# Side-chain swaps in a nanobody against a DRBM domain-containing protein

Target, a DRBM domain-containing protein from Pentapetalae (possibly a single domain): MFKSNLQNFCQSKSWLLPKYSTTKEGYDHCPLFKASVIVNGATYNTPYFSKSSKDAQNLVAELALEHLTEWRMFG

Starting nanobody (VHH, 118 residues): QVQLVEYGGGSVQAGGYLRLSCVASGSISSLYGTGWYRQAPGKERELVASIMSNGFTMYADSVKGRFTISRDNAKNTVYLQMNSLKPEDTAVYYCAAAARRGARTLYWGQGTQVTVSS

Structure prediction before any mutation:
Amino acid sequence: MFKSNLQNFCQSKSWLLPKYSTTKEGYDHCPLFKASVIVNGATYNTPYFSKSSKDAQNLVAELALEHLTEWRMFG
Amino acid sequence: QVQLVEYGGGSVQAGGYLRLSCVASGSISSLYGTGWYRQAPGKERELVASIMSNGFTMYADSVKGRFTISRDNAKNTVYLQMNSLKPEDTAVYYCAAAARRGARTLYWGQGTQVTVSS
């Protein structure tokens, strides 16, 4: 799971654990979700709505981990 | 090779706003990611905000809620809307781009000065 991978990455760096938040939009019977995660003084945000809070958090964890591990442009 | 040119810097009072533009010489939609760095005198350059080709965004916590990054692929332009400016935001702001995933170097603009006076 990408949330576990991001947590392990943060622990390997001795950083605070990731802190997630979600925003629910749309109608109550057809909700849409976006998520954010705070890692090491930066906030990462999903680009798309997901159909569940769990899926939104997994998406933002995947993308944040990719940004933190593979991108030199921002480090 | 990608060339980047920044526009929109200037002087404003605290609480004011500015909008920076970064115009790319090639198609911005072909770039893996773009972002804004800033460097204040005597400090290391820091990443302020980034936007990836898929729309993923990142903000430094110091600017979260005040700054918004966006792009217009038709104009090959990345924007940084800077609201509620503080004297601490005073810096040279640089546009940067990564041409591909895993790029080891970035393309850089020349920078534009932003000065926020109290």

The site combined a strand edge, a helix and the target's C-terminal tail. Binder T57, Y59 and D61 formed backbone hydrogen bonds with target N45, T43 and G41, while binder F56 and M58 lay between strand and helix. Binder R101 paired with target E66 and E70, and several binder residues surrounded target W71.

All structures and binding outcomes here were computed, not measured. Numbering is sequential along each chain, without an antibody scheme. Every swap was made in the binder, on the running best.

## Step 1. F56L

After F56L, the binder showed a large predicted gain in affinity over the starting design. In CDR2, phenylalanine had contacted target Y44, N45, L63, A64 and H67; leucine kept Y44, L63 and H67. Binder N54 and L106 gained contacts with target L63 and W71, respectively. The smaller, flexible side chain may have seated better in this largely hydrophobic groove. F56L was carried forward.

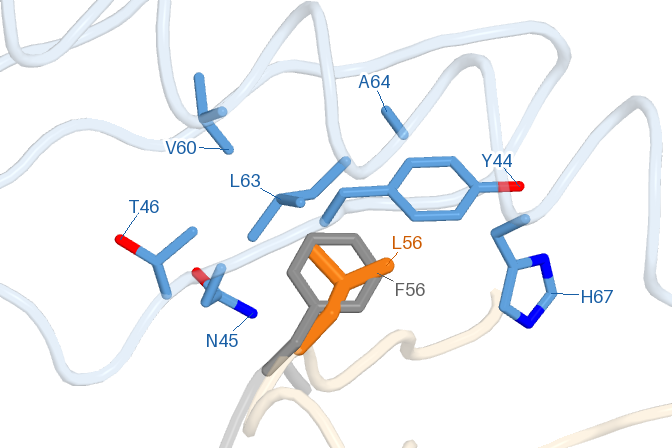
F56L near target Y44, L63 and H67, with the old side chain gray, the new one orange and target residues blue. Dashes in these pictures mark polar contacts in a single prediction; the text counts only contacts that most of the models share.

## Step 2. R104Y and L106Y

The R104Y/L106Y form was predicted to grip the target less tightly. In CDR3, position 104 lost its backbone hydrogen bond to target R72. Position 106 traded contact with target W71 for contact and a hydrogen bond with R72. Leaving the tryptophan may have been costly, but neither swap was isolated. Both were dropped.

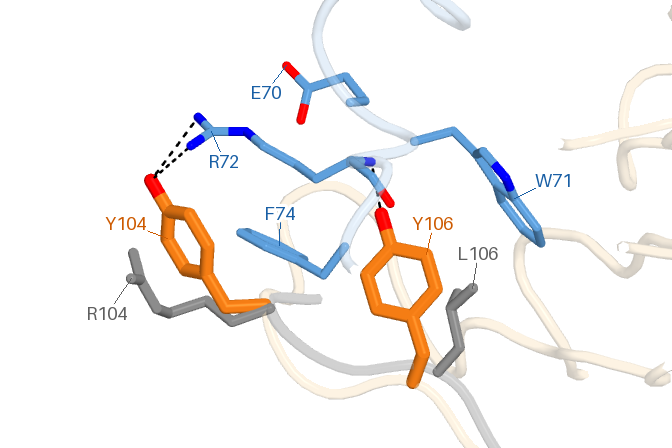
R104Y and L106Y near target W71, R72 and F74.

## Step 3. L56I and R104Y

For L56I with R104Y, predicted binding deteriorated sharply. Isoleucine retained target Y44 and L63 but exchanged H67 for A64, while binder Y104 kept the backbone bond to target R72. Branching nearer the backbone may have suited the groove poorly, although R104Y could also have contributed. Neither was kept.

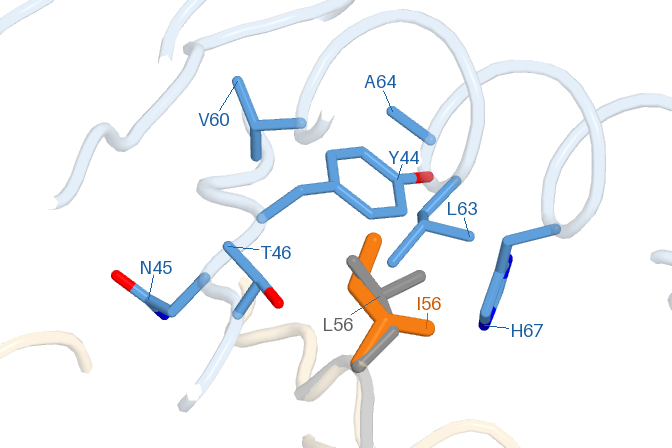
L56I near target Y44, L63, A64 and H67.

## Step 4. G33R and G55D

With G33R and G55D, the binder was modelled to bind far more loosely. The CDR1 glycine had grazed target W71, and the CDR2 glycine target N45, P47 and Y48. The variant could not be placed reliably, so no new contacts could explain the loss. It was discarded.

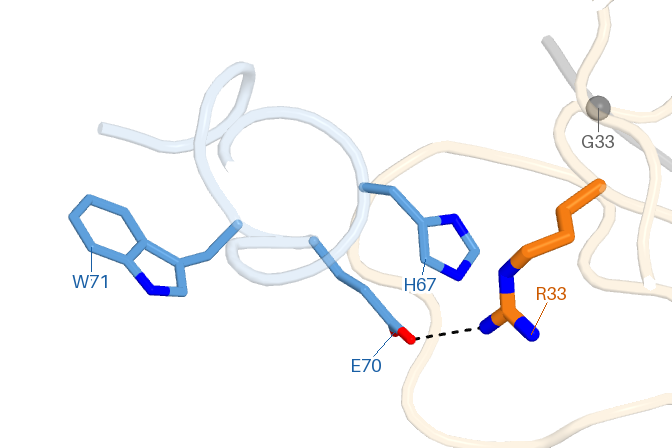
G33R near target H67, E70 and W71.

## Step 5. N54E and R104Q

N54E with R104Q was expected to weaken binding. Binder E54 kept a backbone hydrogen bond to target Y48 but lost contact with L63 and brought negative charge near E66. Binder Q104 lost the bond to target R72. Charge repulsion was a plausible, unisolated cause, and the pair was dropped.

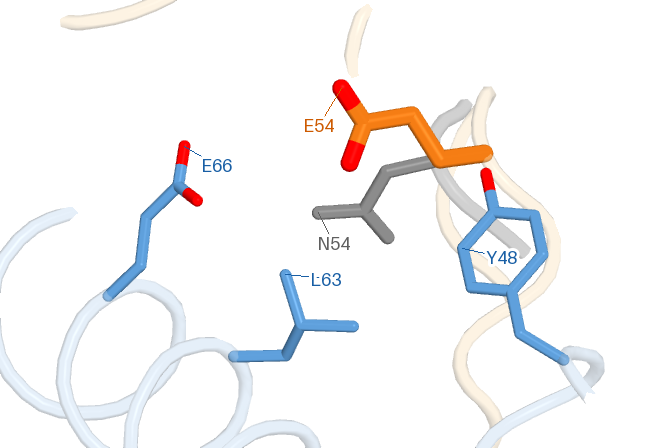
N54E near target Y48, L63 and E66.

## Step 6. R101S

R101S was expected to weaken the complex. The CDR3 arginine had rested against target E70 and formed a salt bridge with it; serine offered only a hydrogen bond. This acidic patch appeared to favor a long, positive side chain, and arginine stayed.

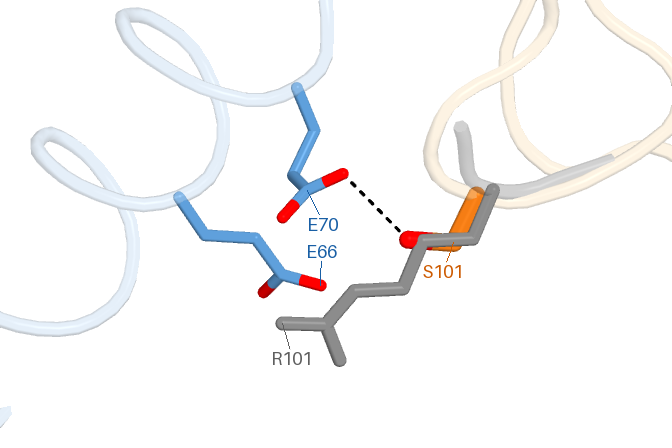
R101S near target E66 and E70.

## Step 7. L56P and T57V

After L56P and T57V, predicted affinity fell far below the running best, and no reliable arrangement emerged. Binder L56 had occupied the groove, and T57 had bonded to target N45 through both backbone and side chain. Proline restricts the backbone and valine lacks a hydroxyl, so either might have disturbed the strand pairing. Neither was retained.

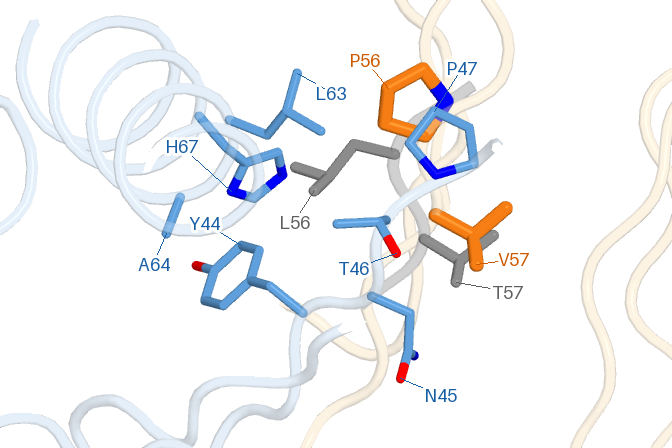
L56P and T57V near target Y44, N45 and L63.

## Step 8. G55R

The G55R form was predicted to grip the target about as tightly as the running best. Arginine lay against target P47 and Y48, which glycine had only brushed. The position evidently had room, but the added contact brought no clear benefit, and glycine stayed.

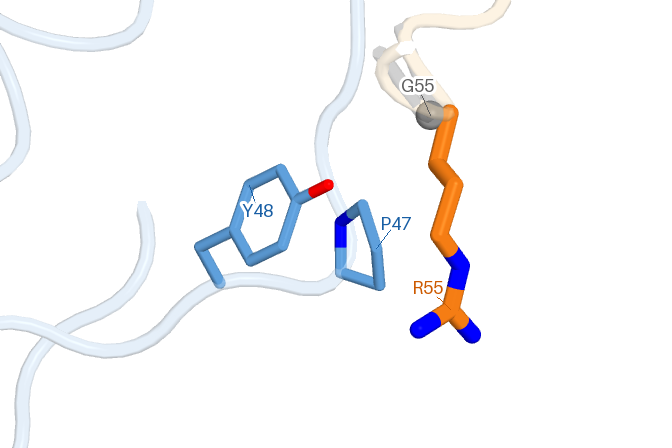
G55R near target P47 and Y48.

## Step 9. N54M and L56A

For N54M with L56A, predicted binding deteriorated. Methionine kept target L63 but lost the backbone bond to Y48. Alanine touched target P47 and L63 but no longer reached Y44 or H67, and binder M52 and L106 lost target W71. An underfilled groove was one possible cause. Both swaps were dropped.

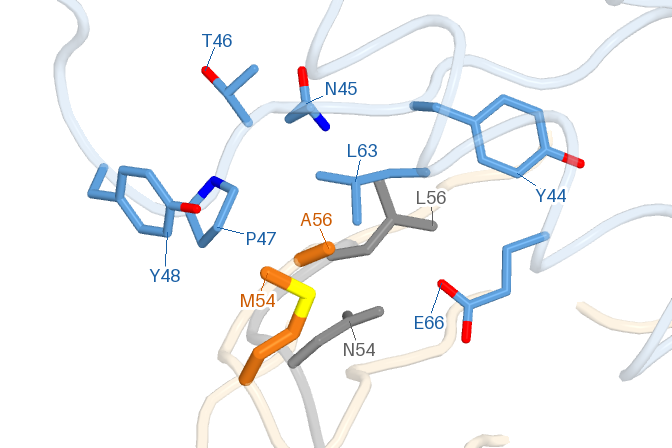
N54M and L56A near target Y44, P47, Y48 and L63.

## Step 10. A97N and R104P

With A97N and R104P, the binder was modelled to bind more loosely. CDR3 position 97 had no consistent target contact before or after. Proline lost the backbone bond to target R72, and binder Y32 lost its bond to target E66. A change in loop shape may have been responsible. The pair was not kept.

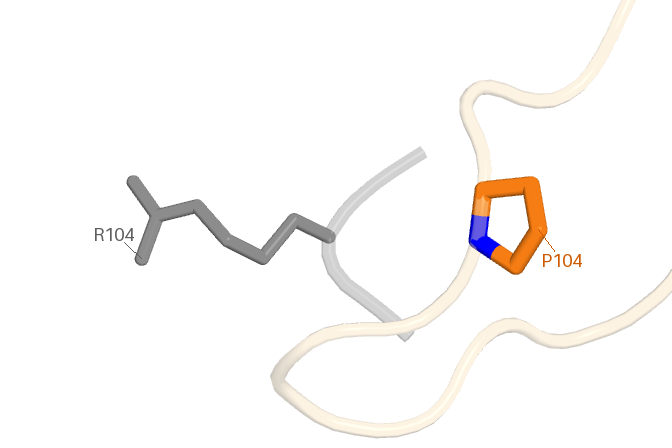
R104P, with the old binder laid onto the new pose and no target residue close enough to draw.

## Step 11. N54S

N54S was expected to improve binding. Asparagine had contacted target L63 and made a backbone bond to Y48, whereas serine only skimmed P47 and L63. Binder Y32 and M58 gained contacts with target E66 and H67, respectively, suggesting that the smaller residue let its neighbors settle against the helix. N54S joined F56L in the running best.

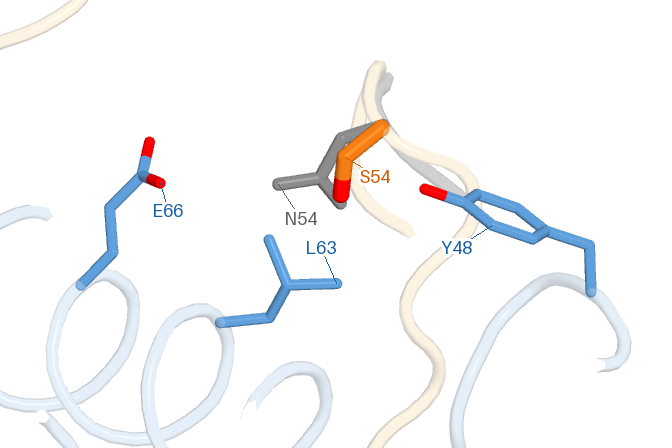
N54S near target Y48, L63 and E66.

## Step 12. G55L and R101G

G55L with R101G was expected to weaken the complex greatly. Leucine made fuller contact with target P47, but glycine gave up the salt bridges that binder R101 now made with both target E66 and E70. Given steps 6 and 8, losing arginine seemed the likelier cause. Neither swap was kept.

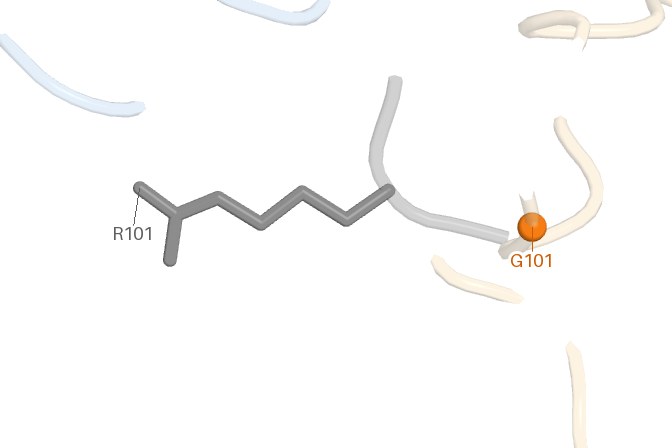
R101G, with the old binder laid onto the new pose and no target residue close enough to draw.

## Step 13. R104T

After R104T, predicted affinity was roughly level with the running best. Arginine had by now come to rest against target F74, which threonine scarcely reached. That contact apparently mattered little, and R104T was not adopted.

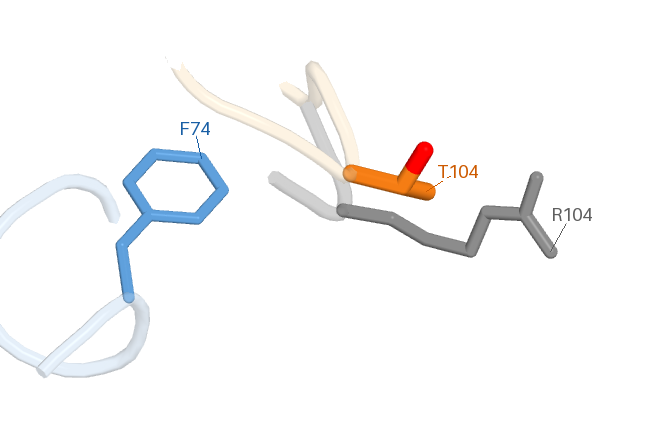
R104T near target F74.

## Step 14. S50L and S54Y

The S50L/S54Y form was predicted to grip the target far less tightly. In CDR2, leucine replaced a hydrogen bond to target H67 with nonpolar contact, and tyrosine leaned on target L63. Binder M52 and L56 both lost target H67, and binder Y32 lost its packing against target E66. The added bulk may have pushed these neighbors off the helix. Both serines stayed.

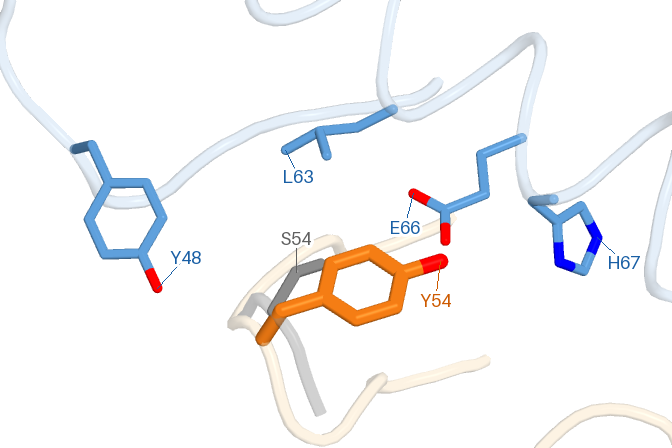
S54Y near target L63, E66 and H67.

## Step 15. S54T

For S54T, predicted binding held about steady. Threonine contacted target L63 more fully than serine had, without clear benefit. Either small hydroxyl-bearing side chain seemed to fit, and serine was retained.

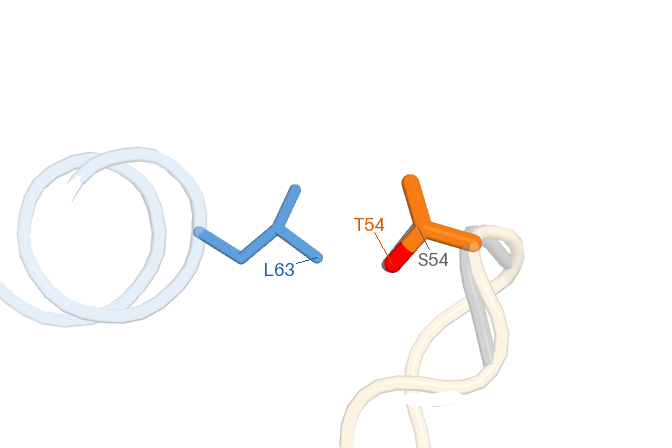
S54T near target L63.

## Step 16. T34V and A98R

With T34V and A98R, the binder was modelled to bind more tightly. CDR1 position 34 only grazed target W71 before and after. In CDR3, arginine kept alanine's contact with target W71 and added a salt bridge to E70 and a hydrogen bond to its backbone. Binder framework residues Y37 and R45 gained bonds to the backbone of target R72 and G75, respectively. The contacts pointed to A98R, although it was never tested alone. Both swaps were carried forward.

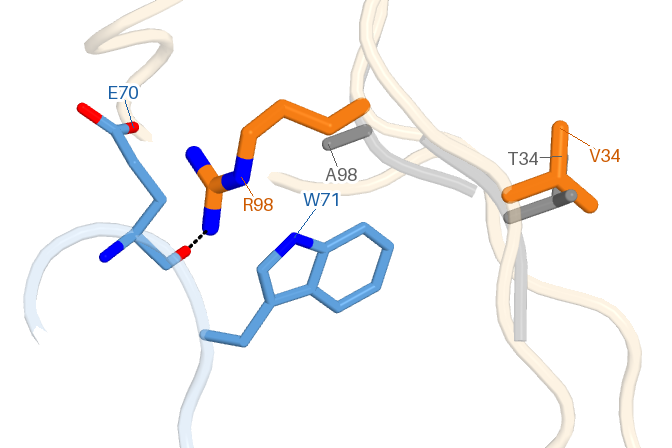
T34V and A98R near target E70 and W71.

## The best design

The overall best carried T34V, N54S, F56L and A98R. Its interface was modelled with confidence, and it was predicted to bind far better than the starting nanobody.

Final sequence: QVQLVEYGGGSVQAGGYLRLSCVASGSISSLYGVGWYRQAPGKERELVASIMSSGLTMYADSVKGRFTISRDNAKNTVYLQMNSLKPEDTAVYYCAARARRGARTLYWGQGTQVTVSS

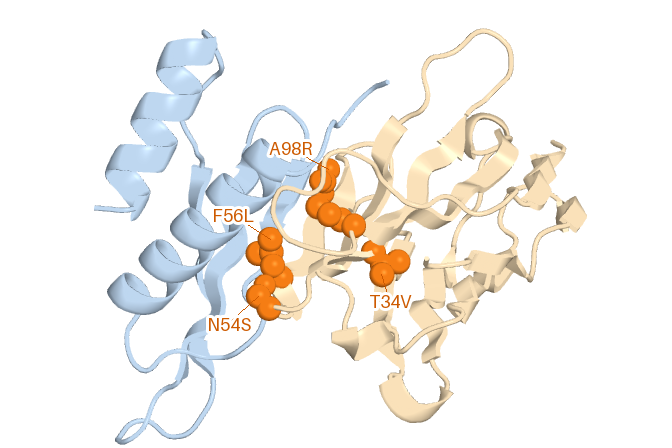
The final complex, with the target pale blue, the binder pale orange and side chains that differ from the start as orange spheres.

## What the target wants from a binder

The predictions favored a binder that paired its backbone with target G41, T43 and N45, through D61, Y59 and T57. Beside that edge, the groove of target Y44, L63 and H67 was best served by leucine at binder 56, supported by M52 and M58. Binder 54 favored serine or threonine, and S50 supplied a hydrogen bond to target H67.

At acidic target E66 and E70, the predictions favored arginine at binder 101 and probably at 98, with Y32 bonding to E66. Target W71 was enclosed by binder Y37, L47, M52, R98 and L106. Binder 55 tolerated arginine and 104 tolerated threonine, without gain.

The predictions argued against shortening binder R101. Less certainly, because the swaps came in pairs, they disfavored negative charge near target E66, bulk at binder 50 and 54, and isoleucine, alanine or proline at binder 56.